# A nanobody against Micavibrio aeruginosavorus UPF0102 protein MICA_514

Target sequence: MKKGEPDRYRRGMNAEFWAAVYLRVCGYRILERRCRTPVGEIDIVARRGKNLVFVEVKTRMDMVTALESISPTQRGRIVRAAQYYMARLRGEFDPRFDVIAIVPPFSLRHIRNAWDLSGAL

Starting nanobody: QVQLVESGGGLVQPGGSLRLSCAASGITNFIFAMGWYRQAPGKQRELVARSIIGNLTEYADSVKGRFTISRDNDKSTVYLQMNSLKPEDTAVYYCNIYEVDEEGEDLRESWGQGTQVTVSS

Computed backbone of the complex, before any changes:
């Protein structure tokens, strides 16, 4: 099946919206989209119970390569951004780093606990 | 307006099986997810199973391996095959759906009237 060809920028934006819909259906509260900090950007920040989840959204990847497409340097930046964000929150939360992969035409996969605070897979 | 019609509930002995059906009509947007919740007397409504676009499924731990959700997108219908039924599965079972607009911004949830499942010798 061939889709119409949106540019890569618009395709990325659509994927983040679909990931947010998925999270809301699963009972998460979306706290931030495209959360910018002085030390990095986080695609989605969401919460369910005590879990505070920092989500990276990937598109046009097969499921095997979704984690491999996020370099150790990128994981480190996301962890630092998450720590900056958490420093401004009240309360205790269990941080979690997830990947949501959107694979055309309509596949969505949620990889929970994709890495930890050290950046290790 | 969206209407959800559940069927297939009833009385069954422990170890038995039932198949629930839920047919949706009046859908005006995109069906993102269809699922089943249940509520036993004096208890909170809980998720049983959910089918999300892209063949993603989620099950409550208490029903994994015994219940199977499936959907027929052409008929806007979701099914719940319930095997190895136990007395603790006794509840009113509710169908629900999530509709979303093409931008992923307007997420609407709709519920059925419920169908009673009773597991008793």
């Amino acid at each position: 099946m061939k889709k119409g060809e949106p540019d890569r920028y618009r395709r990325g934006m659509n994927a983040e919206f679909w990931a947010a819909v998925y999270l809301r259906v699963c009972g998460y509260r979306i706290l931030e989209r495209r959360c910018r900090t002085p030390v990095g950007e986080i695609d989605i920040v969401a919460r369910r119970g005590k879990n505070l989840v920092f989500v990276e959204v990937k598109t046009r990847m097969d499921m095997v390569t979704a984690l491999e497409s996020i370099s150790p340097t990128q994981r480190g930046r996301i962890v630092r951004a998450a720590q900056y964000y958490m420093a401004r929150l009240r309360g205790e939360f269990d941080p979690r780093f997830d990947v949501i992969a959107i694979v055309p035409p309509f596949s969505l996969r949620h990889i929970r606990n994709a890495w930890d605070l050290s950046g290790a897979l | 307006q969206v209407q959800l019609v559940e069927s297939g509930g009833g009385l069954v002995q422990p170890g038995g099986s039932l198949r629930l059906s839920c047919a949706a009509s009046g859908i005006t947007n995109f069906i993102f997810a269809m699922g089943w919740y249940r509520q036993a007397p004096g208890k909170q409504r809980e998720l049983v199973a959910r089918s999300i676009i892209g063949n993603l499924t989620e099950y409550a731990d208490s029903v994994k391996g015994r219940f199977t959700i499936s959907r027929d997108n052409d008929k806007s219908t979701v099914y719940l095959q319930m095997n190895s039924l136990k007395p603790e599965d006794t509840a009113v079972y509710y169908c629900n759906i999530y509709e979303v607009d093409e931008e992923g911004e307007d997420l609407r949830e709709s519920w059925g009237q419920g169908t009673q499942v009773t597991v008793s010798s």

The site centered on a target helix bearing F17, W18, V21, Y22, R24 and V25. The starting binder met it with F32 in CDR1, R50, I52 and L56 in CDR2, and Y98, V100 and L107 in CDR3, while its I53 reached target F106 in a loop. Numbering is sequential along each chain rather than by an antibody scheme. All structures and effects of sequence changes were inferred from computational predictions, and none was measured.

## CDR contacts along the helix

For the R50S and E105D variant, predicted affinity held steady, and the starting design remained the running best. Serine gave up most of the long arginine's contact with target V25, and D105 only grazed the target, as E105 had. The binder shifted, bringing its A33, Y37 and L47 against target V25 and C26, which may have offset contacts lost elsewhere.

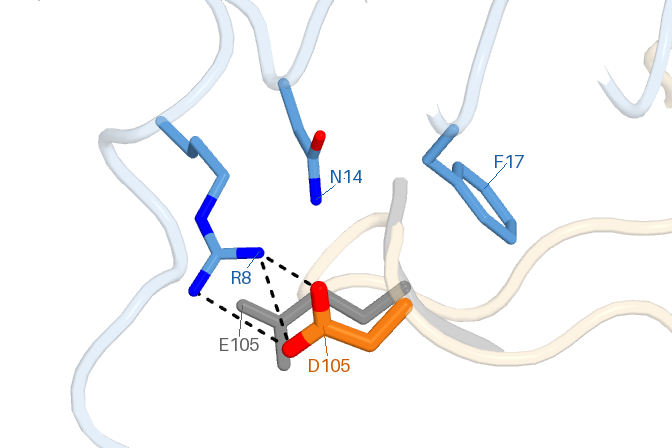
E105D near target R8, N14 and F17, with the old binder overlaid on the new pose (old side chain gray, new orange, target residues blue). The close-ups each come from a single predicted structure, whose polar contacts are dashed; some don't hold up in repeat predictions, and the text doesn't count them.

Applied to the running best, F32W and L107F strongly disfavored predicted binding. F32 had rested against target W18, V21, Y22 and V25, and L107 against target R24 and V25. No reliable complex emerged, perhaps because one or both larger rings crowded the helix.

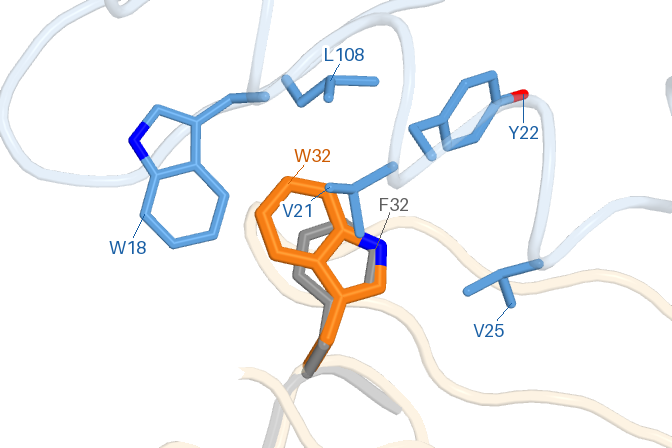
F32W overlaid on the earlier pose beside target W18, V21, Y22 and V25.

With I52R and D101K in place, modelled binding fell sharply, and the binder could not be placed with confidence. I52 had lain against target Y22, while D101 had no consistent partner. Both changes added positive charge, plausibly a poor match for an arginine-rich target.

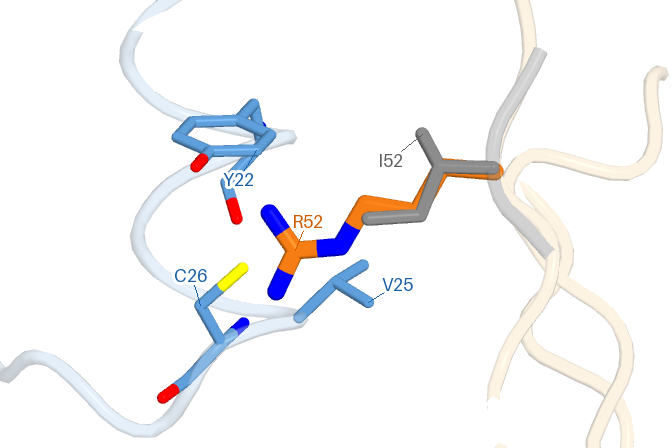
I52R overlaid on the earlier pose beside target Y22, V25 and C26.

F30K with L107F greatly lowered predicted binding. F30 had only brushed target W18, and the new arrangement was too uncertain to interpret. The L107F change shared with the earlier failure cast suspicion on a ring beside target R24 and V25, though it was never tested alone.

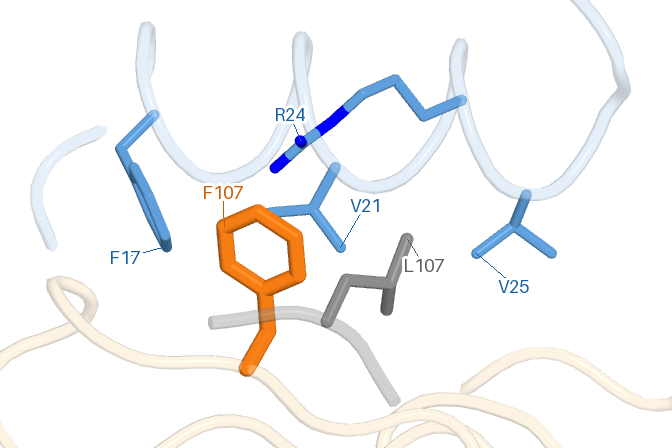
L107F beside target F17, V21, R24 and V25.

When E105Y and L107Q were applied, computed binding persisted about unchanged, and the variant was not kept. Y105 found no lasting partner, and Q107 replaced leucine's packing with glancing contacts to target F17, V21 and R24. In a shifted pose, binder I53 reached target Y9 and binder Y98 reached target V21, possibly compensating.

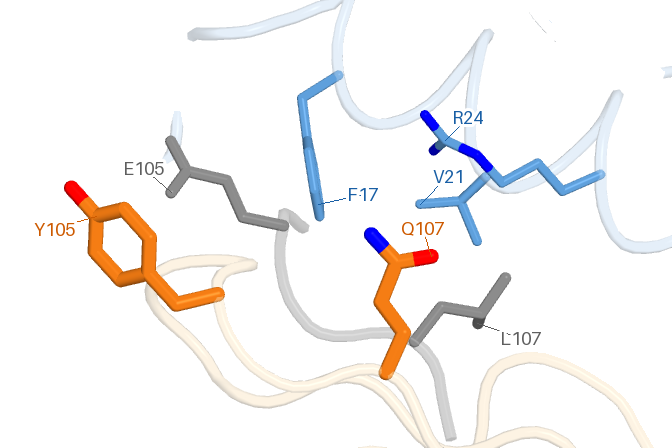
L107Q and E105Y near target F17, V21 and R24, with the old binder overlaid on the new pose.

## CDR1 and its neighbors around target W18

As a result of F30Y and G104T, predicted affinity was gained, and this variant became the running best. Y30 settled against target W18, which phenylalanine had scarcely reached. T104 lost glycine's faint contacts with target V21 and R24, but neighboring binder E105 now lay against target F17. Better cover of these two rings may explain the gain, though neither change was isolated.

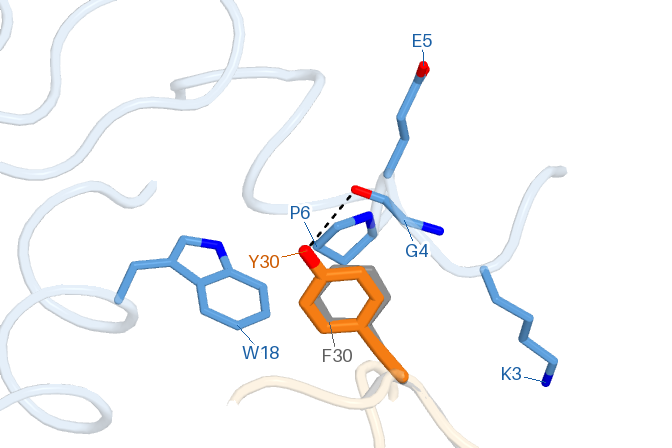
F30Y near target E5, P6 and W18, with the old binder overlaid on the new pose.

For the I31Q and V100E variant, expected affinity declined steeply, with no dependable pose. I31 had made no regular contact, but V100 had sat among target F17, W18 and V21. Burying a carboxylate in that nonpolar patch was the likelier cost.

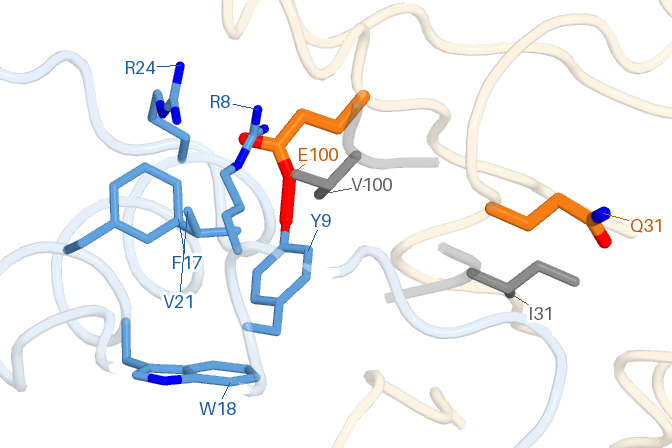
V100E and I31Q with target Y9, F17, W18 and V21.

Applied to the running best, Y30K and R50Y heavily disfavored modelled binding. They replaced the ring on target W18 and an arginine that both leaned on target V25 and hydrogen-bonded to its backbone. No trustworthy complex remained to separate the two effects.

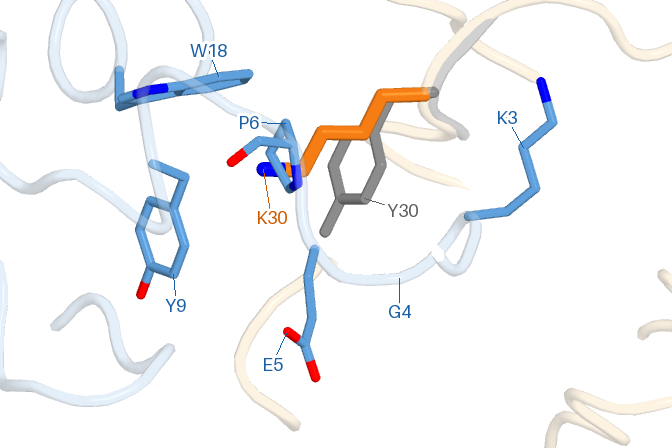
Y30K overlaid on the earlier pose near target Y9 and W18.

With Y30T and F32V in place, predicted binding rose greatly, giving a new running best. T30 met target Y9 instead of W18, and V32 kept only target V21 out of phenylalanine's partners. The pose shifted: binder I53 moved onto target W18, binder G54 formed a backbone-to-backbone hydrogen bond with target L108, and binder N55 hydrogen-bonded to target S107. The smaller CDR1 side chains apparently made room for CDR2 to seat against the target's strand.

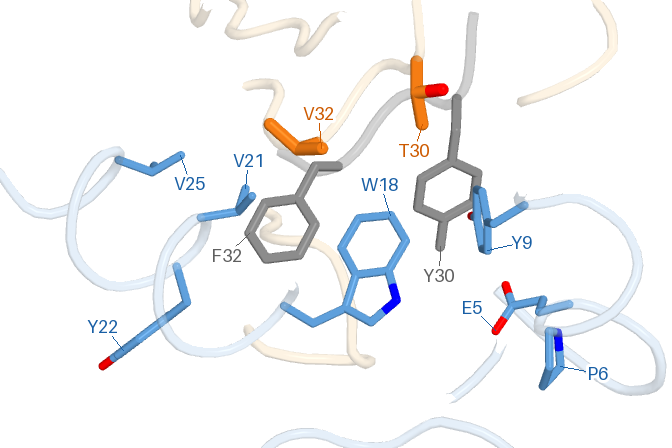
F32V and Y30T with target Y9, W18, V21, Y22 and V25.

## CDR2 at the strand and CDR3 at the arginines

R50P with G54H lowered computed binding drastically, leaving no credible pose. Proline could not donate arginine's hydrogen bond to target V25 and may have distorted the binder. Histidine added bulk where glycine had paired closely with the backbone of target L108.

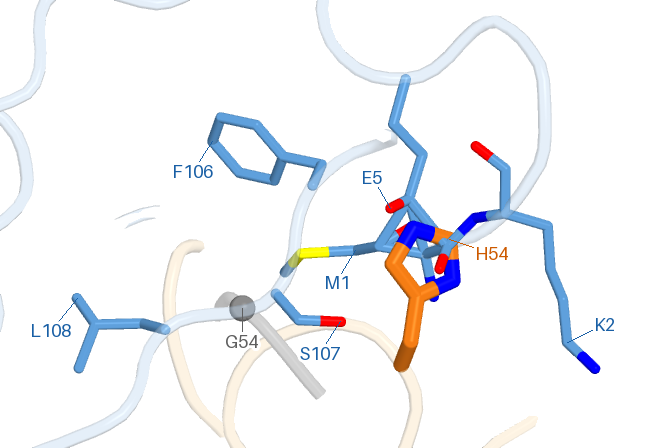
G54H overlaid on the earlier pose beside target F106, S107 and L108.

When A33S and E105G were applied, predicted binding weakened. S33 skimmed target V25 just as alanine had. In the running best, however, E105 formed salt bridges with target R11 and R33 and lay against target F17. Glycine kept only the backbone hydrogen bond to target R24, making the missing side chain the probable cause. Several contacts with target Y9 also disappeared.

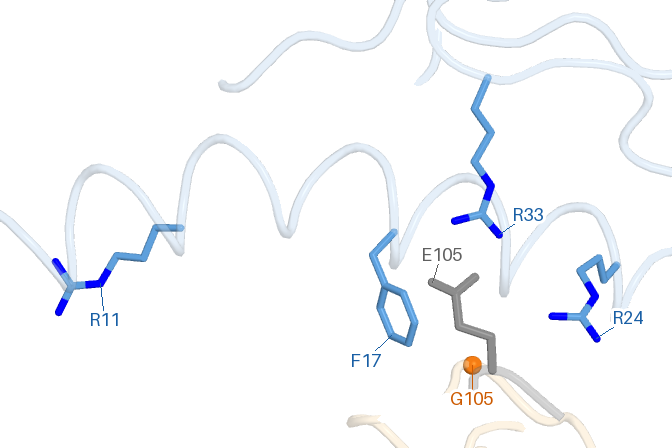
E105G with target R11, F17, R24 and R33.

As a result of V32F and G54R, much predicted affinity was lost. F32 regained its broad contact with the helix, but R54 lost the backbone bond to target L108 and merely grazed target P105 and F106. The binder shifted, pulling its I53 off target Y9 and W18. Either larger side chain could have unseated CDR2, and broader packing at position 32 did not make up for it.

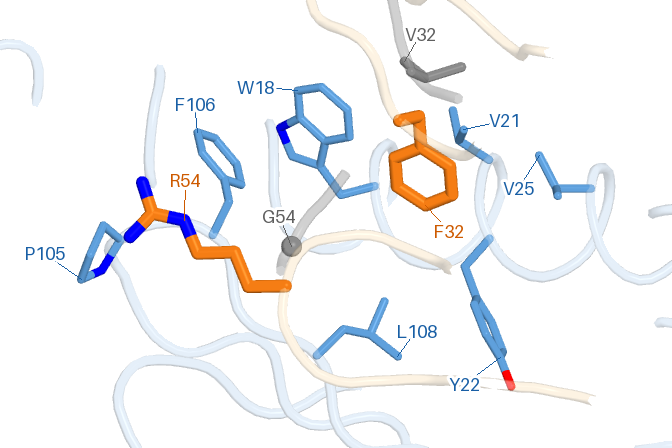
V32F and G54R with target W18, V21, Y22, V25, P105, F106 and L108.

For the Y98T and E102P variant, modelled affinity declined. T98 no longer reached target V25. E102 had nestled among target Y9, R10, R11, F17 and W18, hydrogen-bonding to the backbone of target R10 and R11. Proline, with neither a carboxylate nor a backbone NH, lost those bonds and contacted only target Y9 and M13. Both losses probably mattered.

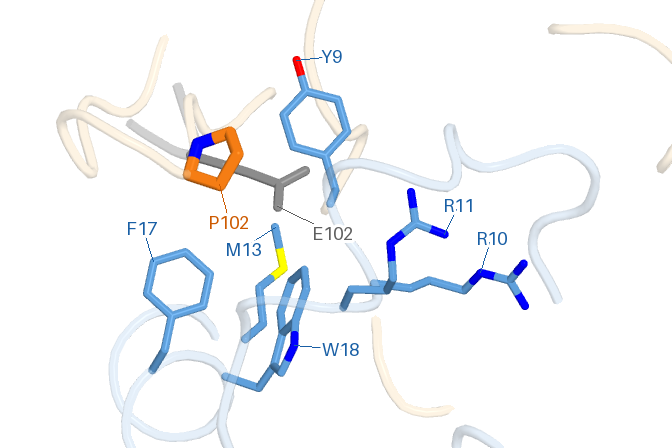
E102P with target Y9, R10, R11, M13, F17 and W18.

Applied to the running best, R50E and L107S severely disfavored predicted binding, and no convincing complex formed. Both original residues had covered target V25. Glutamate could not donate arginine's hydrogen bond, and serine offered little nonpolar surface, so the pair may have left that end of the helix unsupported.

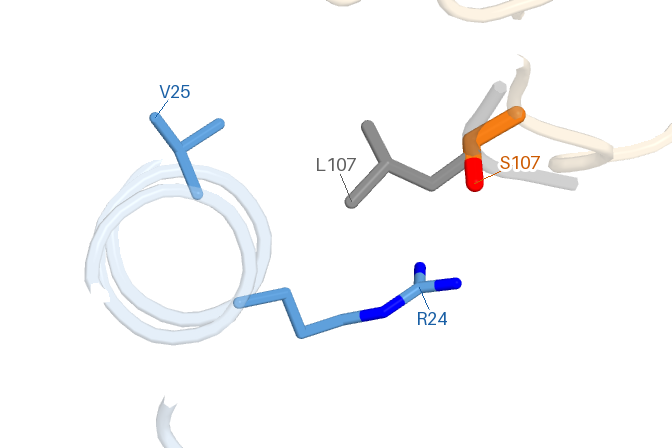
L107S overlaid on the earlier pose beside target R24 and V25.

With N55T and E105Q in place, expected binding fell sharply. T55 lost the hydrogen bond to target S107. Q105 kept its contacts with target F17 and R24, but traded both salt bridges for a neutral hydrogen bond to target R33. Loosening CDR2 and CDR3 together may explain why the binder shifted, taking its I53 off target Y9 and W18.

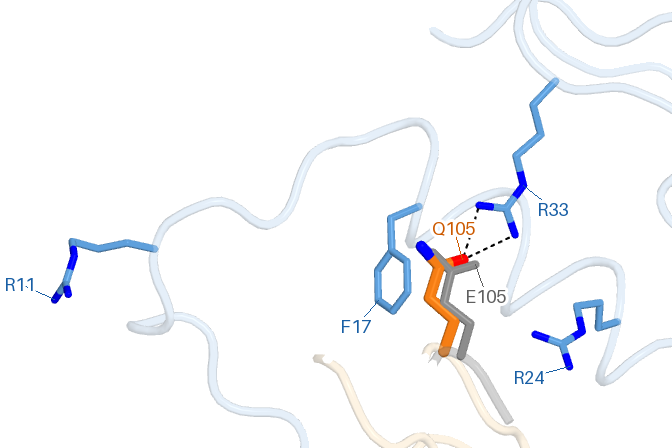
E105Q with target R11, F17, R24 and R33.

G54N with E105D lowered predicted binding. N54 hydrogen-bonded to the backbone of target P105 instead of L108. The shorter D105 formed salt bridges with target R24 and R33 but no longer with R11. As the pose moved, binder I53 left target Y9 and W18, and binder N55 lost its bond to target S107. Keeping the negative charge was evidently not enough to preserve the fit.

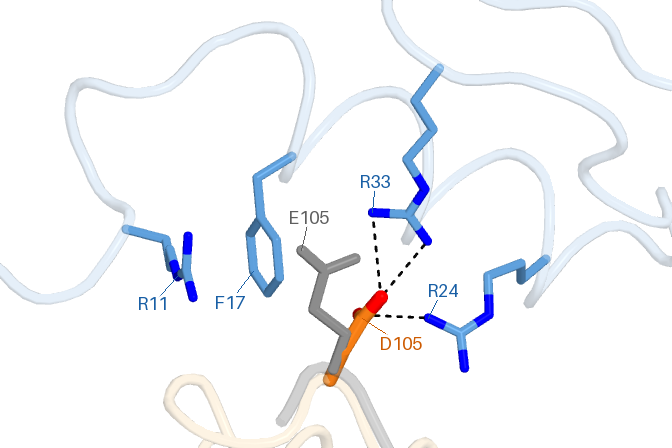
E105D with target R11, F17, R24 and R33.

## The resulting interface

The best design overall carried T30, V32 and T104 in place of the starting F30, F32 and G104. Its predicted binding was far better than the start's, and its interface was modelled with confidence.

Final sequence: QVQLVESGGGLVQPGGSLRLSCAASGITNTIVAMGWYRQAPGKQRELVARSIIGNLTEYADSVKGRFTISRDNDKSTVYLQMNSLKPEDTAVYYCNIYEVDEETEDLRESWGQGTQVTVSS

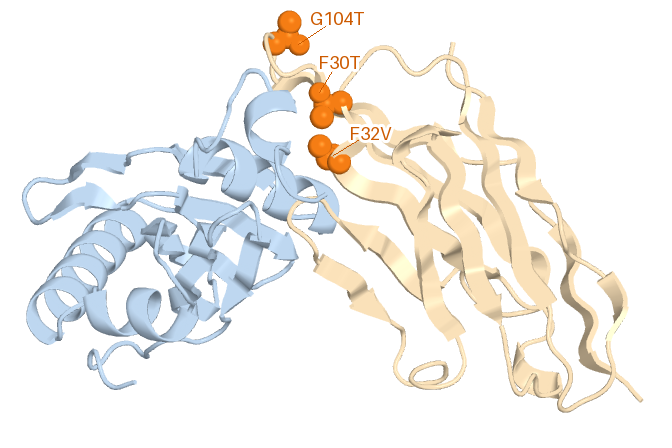
The final complex, with the target pale blue, the binder pale orange and side chains that differ from the start as orange spheres.

The predictions favored compact CDR1 side chains, with binder T30 on target Y9 and binder V32 on target V21. In CDR2, they favored nonpolar I52, I53 and L56 against the target's aromatic residues, glycine at 54 for backbone pairing with target L108, and asparagine at 55 for target S107. Binder R50, Y98 and L107 enclosed target V25, and nonpolar V100 covered target F17. Acidic CDR3 residues suited the target's arginines: binder E102 gripped the loop at target R10 and R11, binder E103 paired with target R10, and binder E105 bridged target R11 and R33.

Because changes came in pairs, the cautions are inferences. The predictions argued against a large ring at binder position 32 or 107, lysine at 30, charge at 52 or 100, and any side chain at 54. Once E102 and E105 engaged the target's arginines, the predictions favored keeping both as glutamate.